The target is an RloB domain-containing protein from Streptosporangiaceae, possibly a single domain of it: MTVGMLLSFRTANRRRNLDDYDESDEVWCVLDTELDSNLTGRMLAKAGGKVRLALSTPCFDFWLLLHHKDHRAPFQAAGDAEKALKCVLPGWSKGNTRFADFRDGVDDACRRAKAADPEGENHMRNPSTSVWRLVESIQASAKA

The starting design is a 74-residue minibinder: MKKIIEFDFGPVFLLSDKAKKKNSSKKVPVKIRISVDEDGYVKIIINDGKKRRKIIVPPDFDFILFLLLLIFLS

A model of the two together, with the target as the first chain:
């Protein structure tokens, strides 16, 4: 969990500096906060405006859950978000994620996430996700 | 860093915001490359001709399906 977050930062920095890096590149890292406010603050400081963070509190399962329902109640831990997702999708697991389960809910997920955190910056709000900002960035390519 | 698997997709098309609002078939071409390294980290490179986006995803995320949804269906 915490090690995975730090490893993701190192990987993003290496890719930015070592391989076919282009300084116009927009670099994102997708991470869970797991309700760890101190580590989340350090990640934001280390990103320093050069690496963009798509953060989900407590975890990415909450972003997935928003495809199916507008959940507002706090979670005690990341495992509780996973349980909530399994309740709305009983056949779902991390190793069995189906495209059809989420294809129709992306707009709803963005709308729900944005309504709860309009700037996508209240990362320790329980729950919250800024993945909708990554979605908007990708969709901006379509505005040209 | 050693790559185990690499996929090149291109060109694929995104619907423009204007096309969505007008119910037209206008599309924006995008090149996508996905690679997985030996630690299981996924790098997704999306190139729309003006900007390259690099997205780093830890091994335990189901982000690939989300990205495909954005590119092909919305």
């Amino acid at each position: 969990m915490t090690v995975g977050m730090l490893l993701s930062f190192r990987t993003a920095n290496r890719r930015r500096n070592l391989d076919d890096y282009d300084e116009s590149d927009e670099v994102w890292c997708v991470l869970d906060t797991e309700l760890d406010s101190n580590l989340t603050g350090r990640m934001l400081a280390k990103a320093g405006g050069k690496v963009r963070l798509a953060l989900s509190t407590p975890c990415f399962d909450f972003w997935l859950l928003l495809h199916h329902k507008d959940h507002r109640a706090p979670f005690q831990a990341a495992g509780d978000a996973e349980k909530a997702l399994k309740c709305v999708l009983p056949g779902w697991s991390k190793g069995n994620t189906r495209f059809a389960d989420f294809r129709d809910g992306v707009d709803d997920a963005c709308r729900r996430a944005k309504a709860a955190d309009p700037e996508g910056e209240n990362h320790m709000r329980n729950p919250s996700t800024s993945v909708w900002r990554l979605v908007e960035s990708i969709q901006a390519s379509a505005k040209a | 860093m050693k790559k185990i698997i690499e996929f090149d997709f291109g060109p694929v098309f995104l619907l423009s915001d204007k096309a969505k609002k007008k119910n037209s078939s206008k599309k924006v071409p995008v090149k996508i490359r996905i690679s997985v390294d030996e630690d299981g980290y996924v790098k997704i490179i999306i190139n729309d001709g003006k900007k390259r986006r690099k997205i780093i995803v830890p091994p335990d995320f189901d982000f690939i399906l989300f990205l495909l949804l954005l590119i092909f269906l919305s």

The site has two parts. The binder's fourth strand pairs with the target strand running from E26 to V30, near acidic D20 and D25. The binder's second helix lies against a largely hydrophobic target surface that includes F60, W63, F99, F102 and V135. All structures and outcomes here come from computation, and none from laboratory measurement. Each candidate is made from, and compared with, the template, the best design so far. Mutated positions always belong to the binder.

In silico, D to N at position 8, K to H at 43 and L to E at 73 should together raise affinity. Neither residue at position 8 holds a steady contact, while position 43 loses a faint one with target D19 and helix position 73 stops packing on target R103. Binder L14 and L70 gain contact with target I138, but two salt bridges disappear, so the contacts do not clearly explain the gain. This candidate becomes the template.

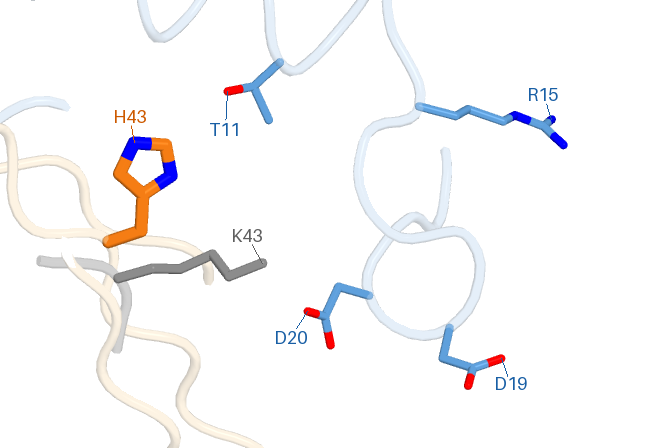
K to H at position 43 near target T11, R15, D19 and D20, with the old side chain gray, the new one orange and target residues blue. Here and below, any dashes link polar atoms that lie close in one sampled model; the text follows the consensus of the predictions, so the two can differ.

If the binder undergoes F to I at position 63 and F to Y at 66, the complex is predicted to form more readily. The pose shifts, and helix residue I63 keeps target V30 and F60 but loses L134. Where F66 packed on target W63, V131 and V135, Y66 contacts F60, W63, L64, H67 and F102 and hydrogen-bonds to W63 and H67. A hydroxyl-bearing ring plausibly suits this greasy pocket with polar ring nitrogens, although neither mutation is tested alone. Both are carried forward.

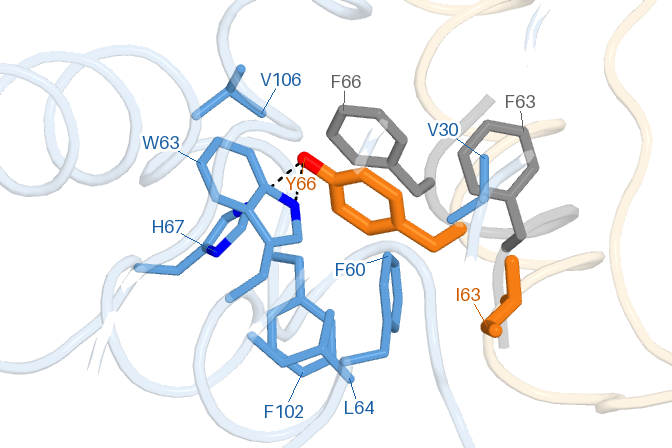
F to Y at position 66 and F to I at 63, with target V30, F60, W63, H67 and F102.

With H to Y at position 43, K to H at 51 and L to M at 70, predicted affinity sinks below the template's. Y43 only grazes target R15, and M70 keeps target V135 and I138 but loses V106. Strand residue H51, probably uncharged, gives up the lysine's salt bridge with target E26, a likely cost. The template stands.

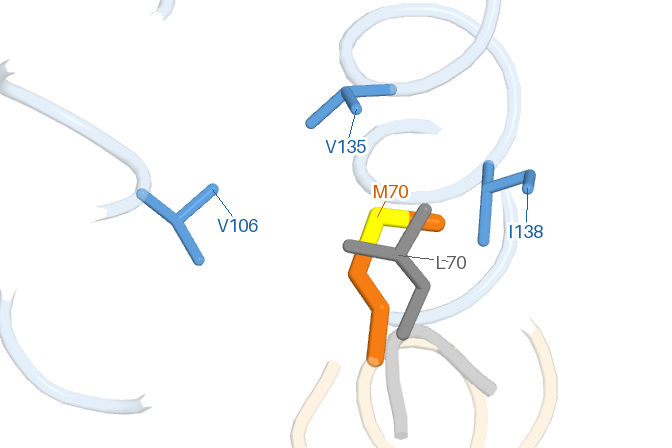
L to M at position 70, with target V106, V135 and I138.

The candidate with D to P at position 17 and Y to F at 66 is a weaker predicted binder than the template. Loop position 17 moves from target K143 to Q139. The pose shifts, and F66 retains only target F60, losing both hydrogen bonds. This supports a role for the hydroxyl, though the proline may contribute. Y66 stays.

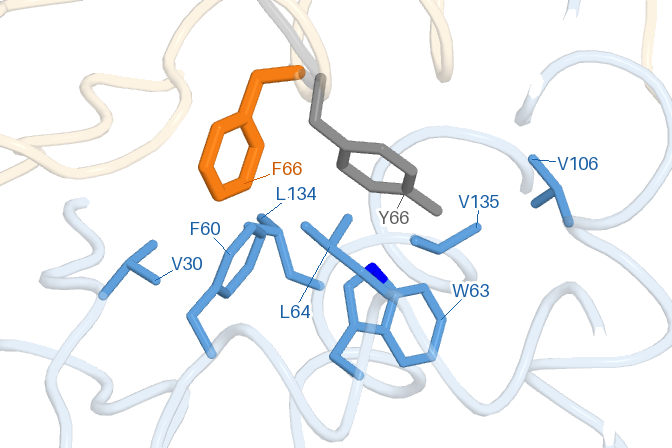
Y to F at position 66, with target F60, W63 and L64 among the surrounding residues.

With D to R at position 17, K to Q at 26 and V to F at 42, the modelled interaction is about as strong as the template's. R17 loses the contact with target K143, and the other two positions have no steady contact before or after. These sites appear peripheral, and the mutations are dropped.

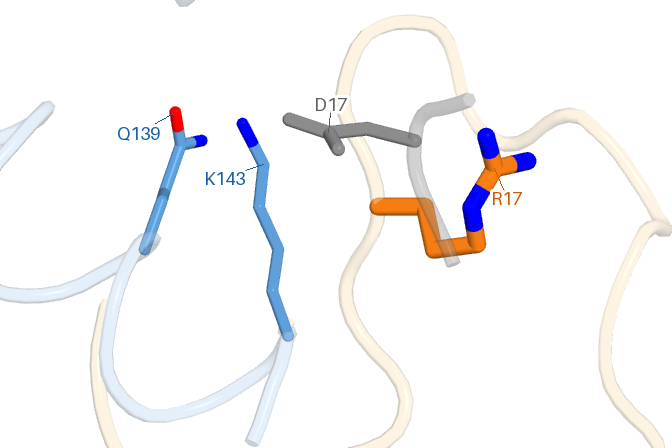
D to R at position 17, with target Q139 and K143.

In silico, Y to F at position 41 and L to V at 70 should raise affinity. Position 41, in the third strand, loses a marginal contact with target L31. The smaller V70 keeps target V135 and I138 without V106, which suggests that losing V106 was not what hurt the M70 candidate. The contacts offer no clear reason for the improvement. Both mutations enter the template.

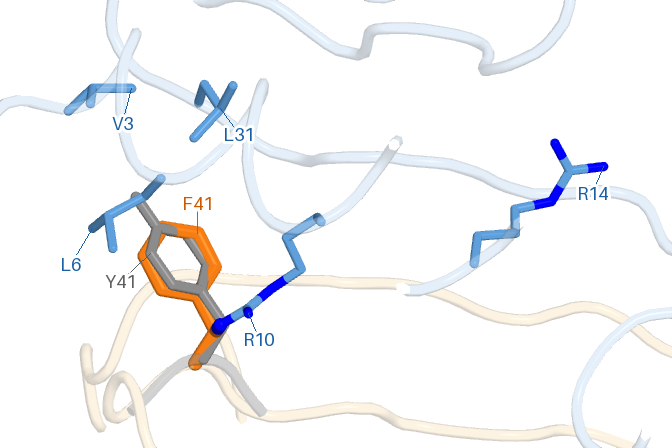
Y to F at position 41, with target V3, L6, R10, R14 and L31.

If the binder undergoes D to K at position 48 and K to L at 54, the complex is expected to form about as readily as before. Position 48 trades a hydrogen bond to target S141 for one to the I138 backbone. L54 adds packing on target R15 and V27 and preserves the strand pairing, while binder D60 loses a salt bridge with target K94. Gains and losses may cancel, and the template is unchanged.

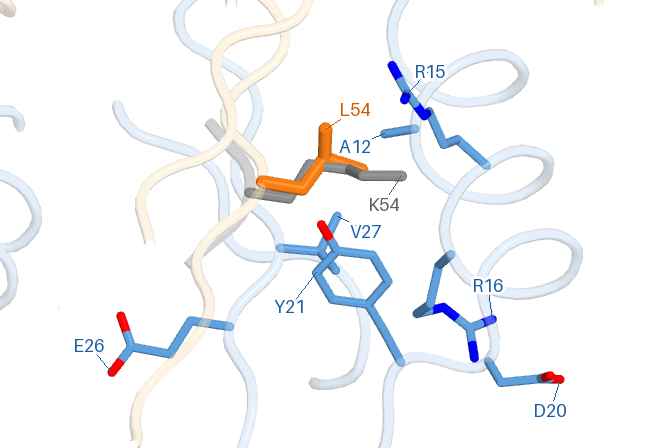
K to L at position 54, with target R15, Y21, E26 and V27.

With F to Y at position 41, I to W at 56 and D to N at 62, computed affinity falls below the template's. Y41 makes no steady contact, and W56 keeps the strand pairing but no longer packs on target C29. Helix residue N62 still hydrogen-bonds to target T97 but loses the aspartate's bonds to the G95 and T97 backbone. A carboxylate probably suits that loop's backbone amides better, though any of the three mutations could be responsible. None is kept.

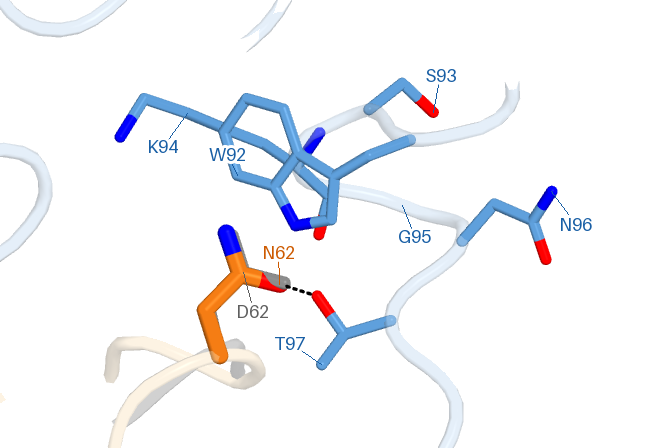
D to N at position 62, beside the target loop from W92 to T97.

The candidate with R to N at position 53 and L to H at 65 is predicted to bind more weakly than the template. Strand residue R53 forms a salt bridge with target E26, packs on I138 and hydrogen-bonds to S137 and S141, whereas the short N53 reaches only S137. H65 loosens the helix's packing on target T97. Either loss could matter, and the template stands.

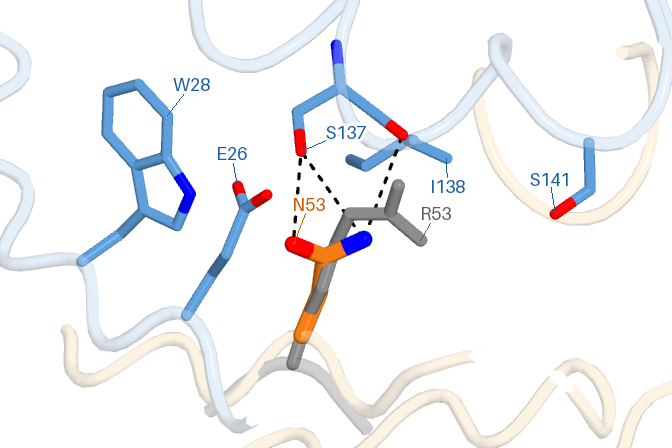
R to N at position 53, with target E26, W28, S137, I138 and S141.

With V to S at position 28, Y to F at 66 and L to D at 69, the modelled interaction is far weaker than the template's. S28 loses only faint contacts, and F66 again forfeits the hydrogen bonds to target W63 and H67. L69 packed on target F99, F102 and R103, but D69 keeps only F99. Placing a charge against this aromatic patch probably compounds the loss of the hydroxyl. The candidate is discarded.

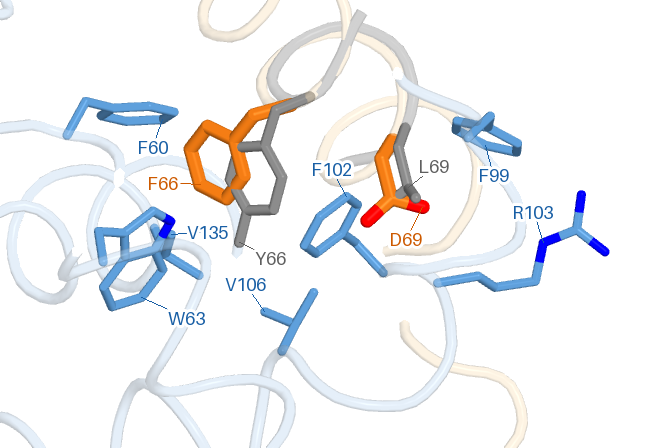
Y to F at position 66 and L to D at 69, with target F60, W63, F99, F102 and R103.

In silico, R to G at position 53 and I to L at 55 should lower affinity sharply. L55 packs on target W28 and L134 as the isoleucine did, but G53 loses the arginine's whole network and the pose shifts. Glycine also tends to destabilize strands, making it the likelier cause. Neither mutation is retained.

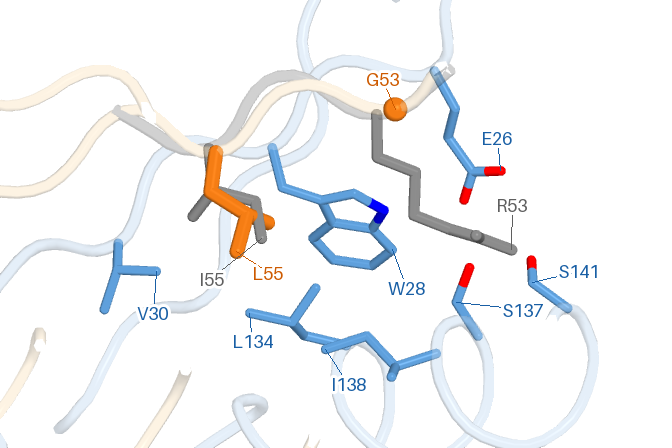
R to G at position 53 and I to L at 55, with target E26, W28, L134 and S137.

If the binder undergoes K to M at position 26, R to Q at 53 and F to T at 61, the complex is predicted to form about as readily as the template's. Positions 26 and 61 shed minor contacts with target A144 and G95. Q53 lacks the salt bridge but hydrogen-bonds to both target E26 and S137, so linking them may matter more than carrying a charge. The template remains.

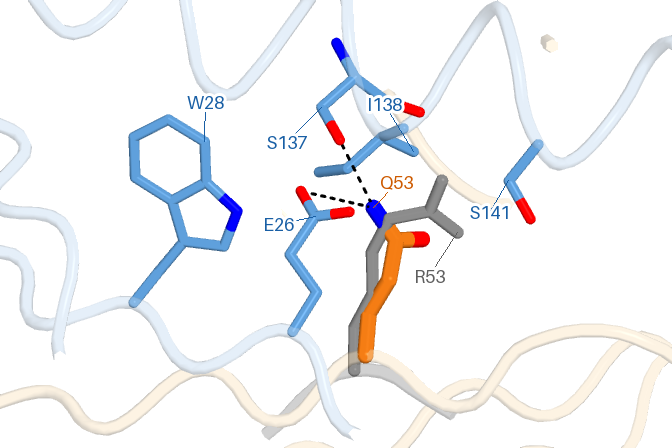
R to Q at position 53, with target E26, W28, S137, I138 and S141.

With R to E at position 53 and V to G at 57, predicted affinity drops far below the template's. In a shifted pose, E53 finds a salt bridge with target R15 but sits near the like charge of D25 and abandons S137. G57 makes backbone hydrogen bonds but loses the valine's packing on target V30. Repulsion and a more flexible strand may both contribute, and the candidate is set aside.

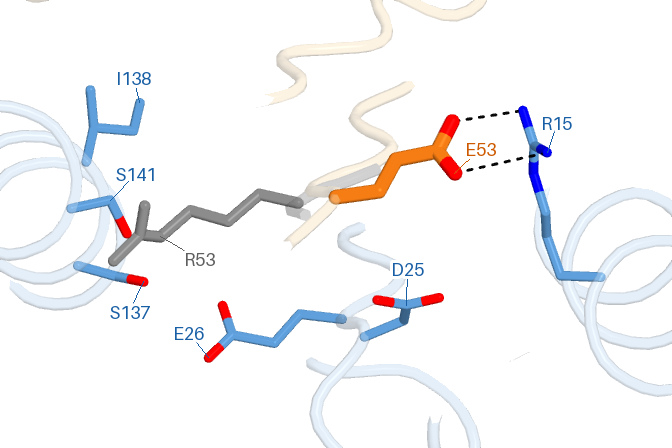
R to E at position 53, with target R15, D25, E26 and S137.

The candidate with D to K at position 48, K to R at 51 and R to I at 53 is a stronger predicted binder than the template. K48 exchanges target S141 for the backbone of I138 and A140. I53 makes only light contacts, but R51 keeps the salt bridge with target E26 and adds hydrogen bonds to S137 and the A140 backbone. R51 thus appears to inherit the linking role of R53, freeing that position for a strand-favoring residue. All three mutations are carried forward.

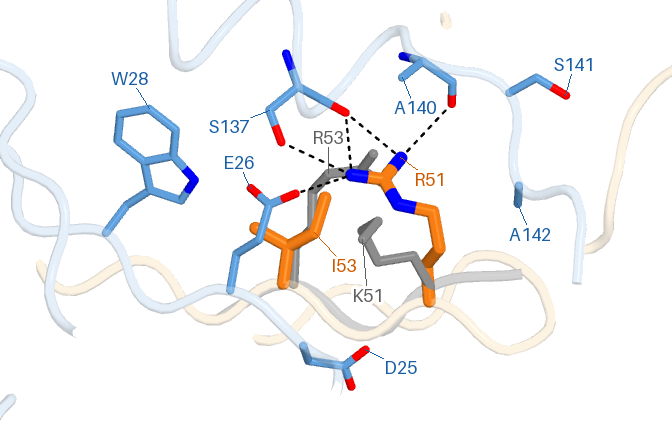
R to I at position 53 and K to R at 51, with target E26, S137, A140 and A142.

With G to S at position 49, I to E at 56 and S to A at 74, the computed interaction is weaker than the template's. S49 loses a faint contact with target A142, and A74 packs as the serine did. E56 preserves the strand pairing but loses packing on target A12 and C29. As with W56, this suggests that isoleucine fits the spot better. The template is kept.

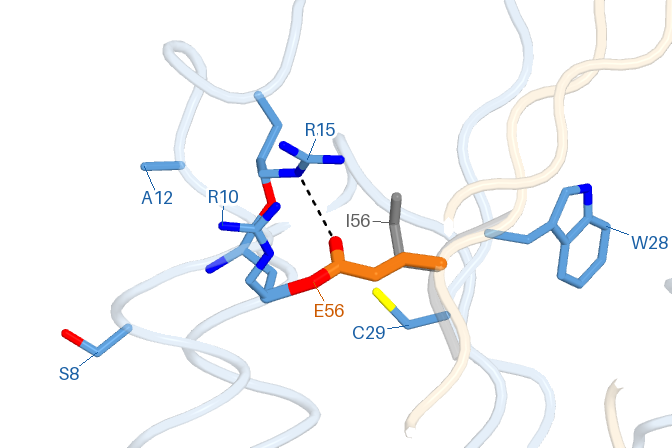
I to E at position 56, with target S8, A12, W28 and C29.

In silico, I to V at position 4 and R to E at 52 should leave affinity about the same. Position 4 has no steady contact either way. E52 loses the salt bridge with target D20 and approaches acidic E23, but it hydrogen-bonds to S24 and keeps the backbone pairing, which may compensate. Neither mutation is adopted.

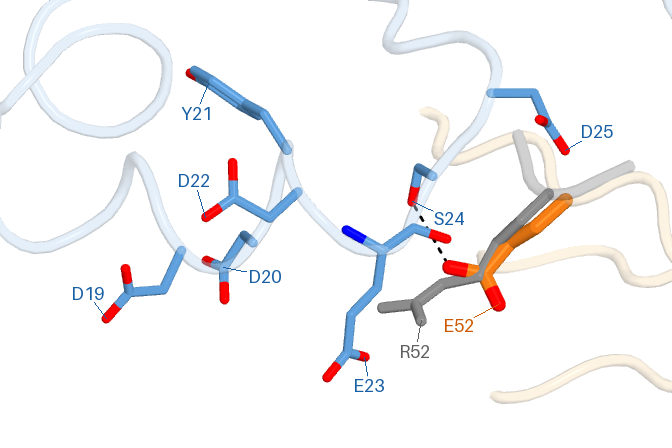
R to E at position 52, beside target residues D19 to D25.

The best design is the template that acquired K48, R51 and I53. It has a confidently modelled interface and is predicted to bind far better than the start: MKKIIEFNFGPVFLLSDKAKKKNSSKKVPVKIRISVDEDGFVHIIINKGKRRIKIIVPPDFDIILYLLLVIFES

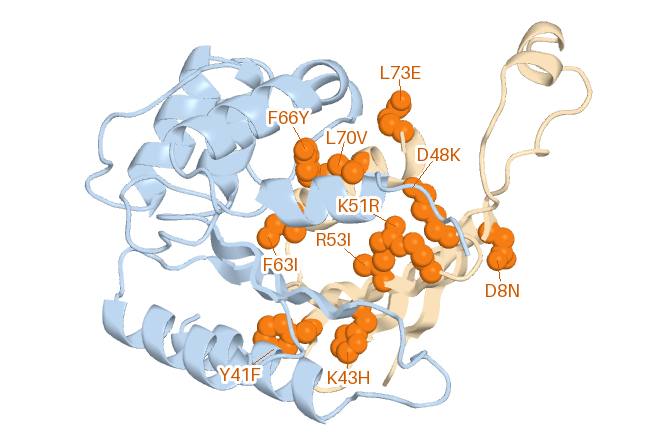
The final complex, with the target pale blue, the binder pale orange and side chains that differ from the start as orange spheres.

For this target, the predictions favor a paired strand and a well-packed helix, though every inference rests on grouped mutations. On the strand, they favor branched hydrophobic residues at binder positions 55 to 57 and a long polar side chain, best as R51 alongside K48 and I53, linking target E26 to S137. On the helix, they favor D62 against the target loop around T97, Y66 hydrogen-bonded to target W63 and H67, and aliphatic residues at 63, 65, 69 and 70. They disfavor glycine in the pairing strand, acidic residues at 53, 56 or 69, tryptophan at 56, and removal of the Y66 hydroxyl.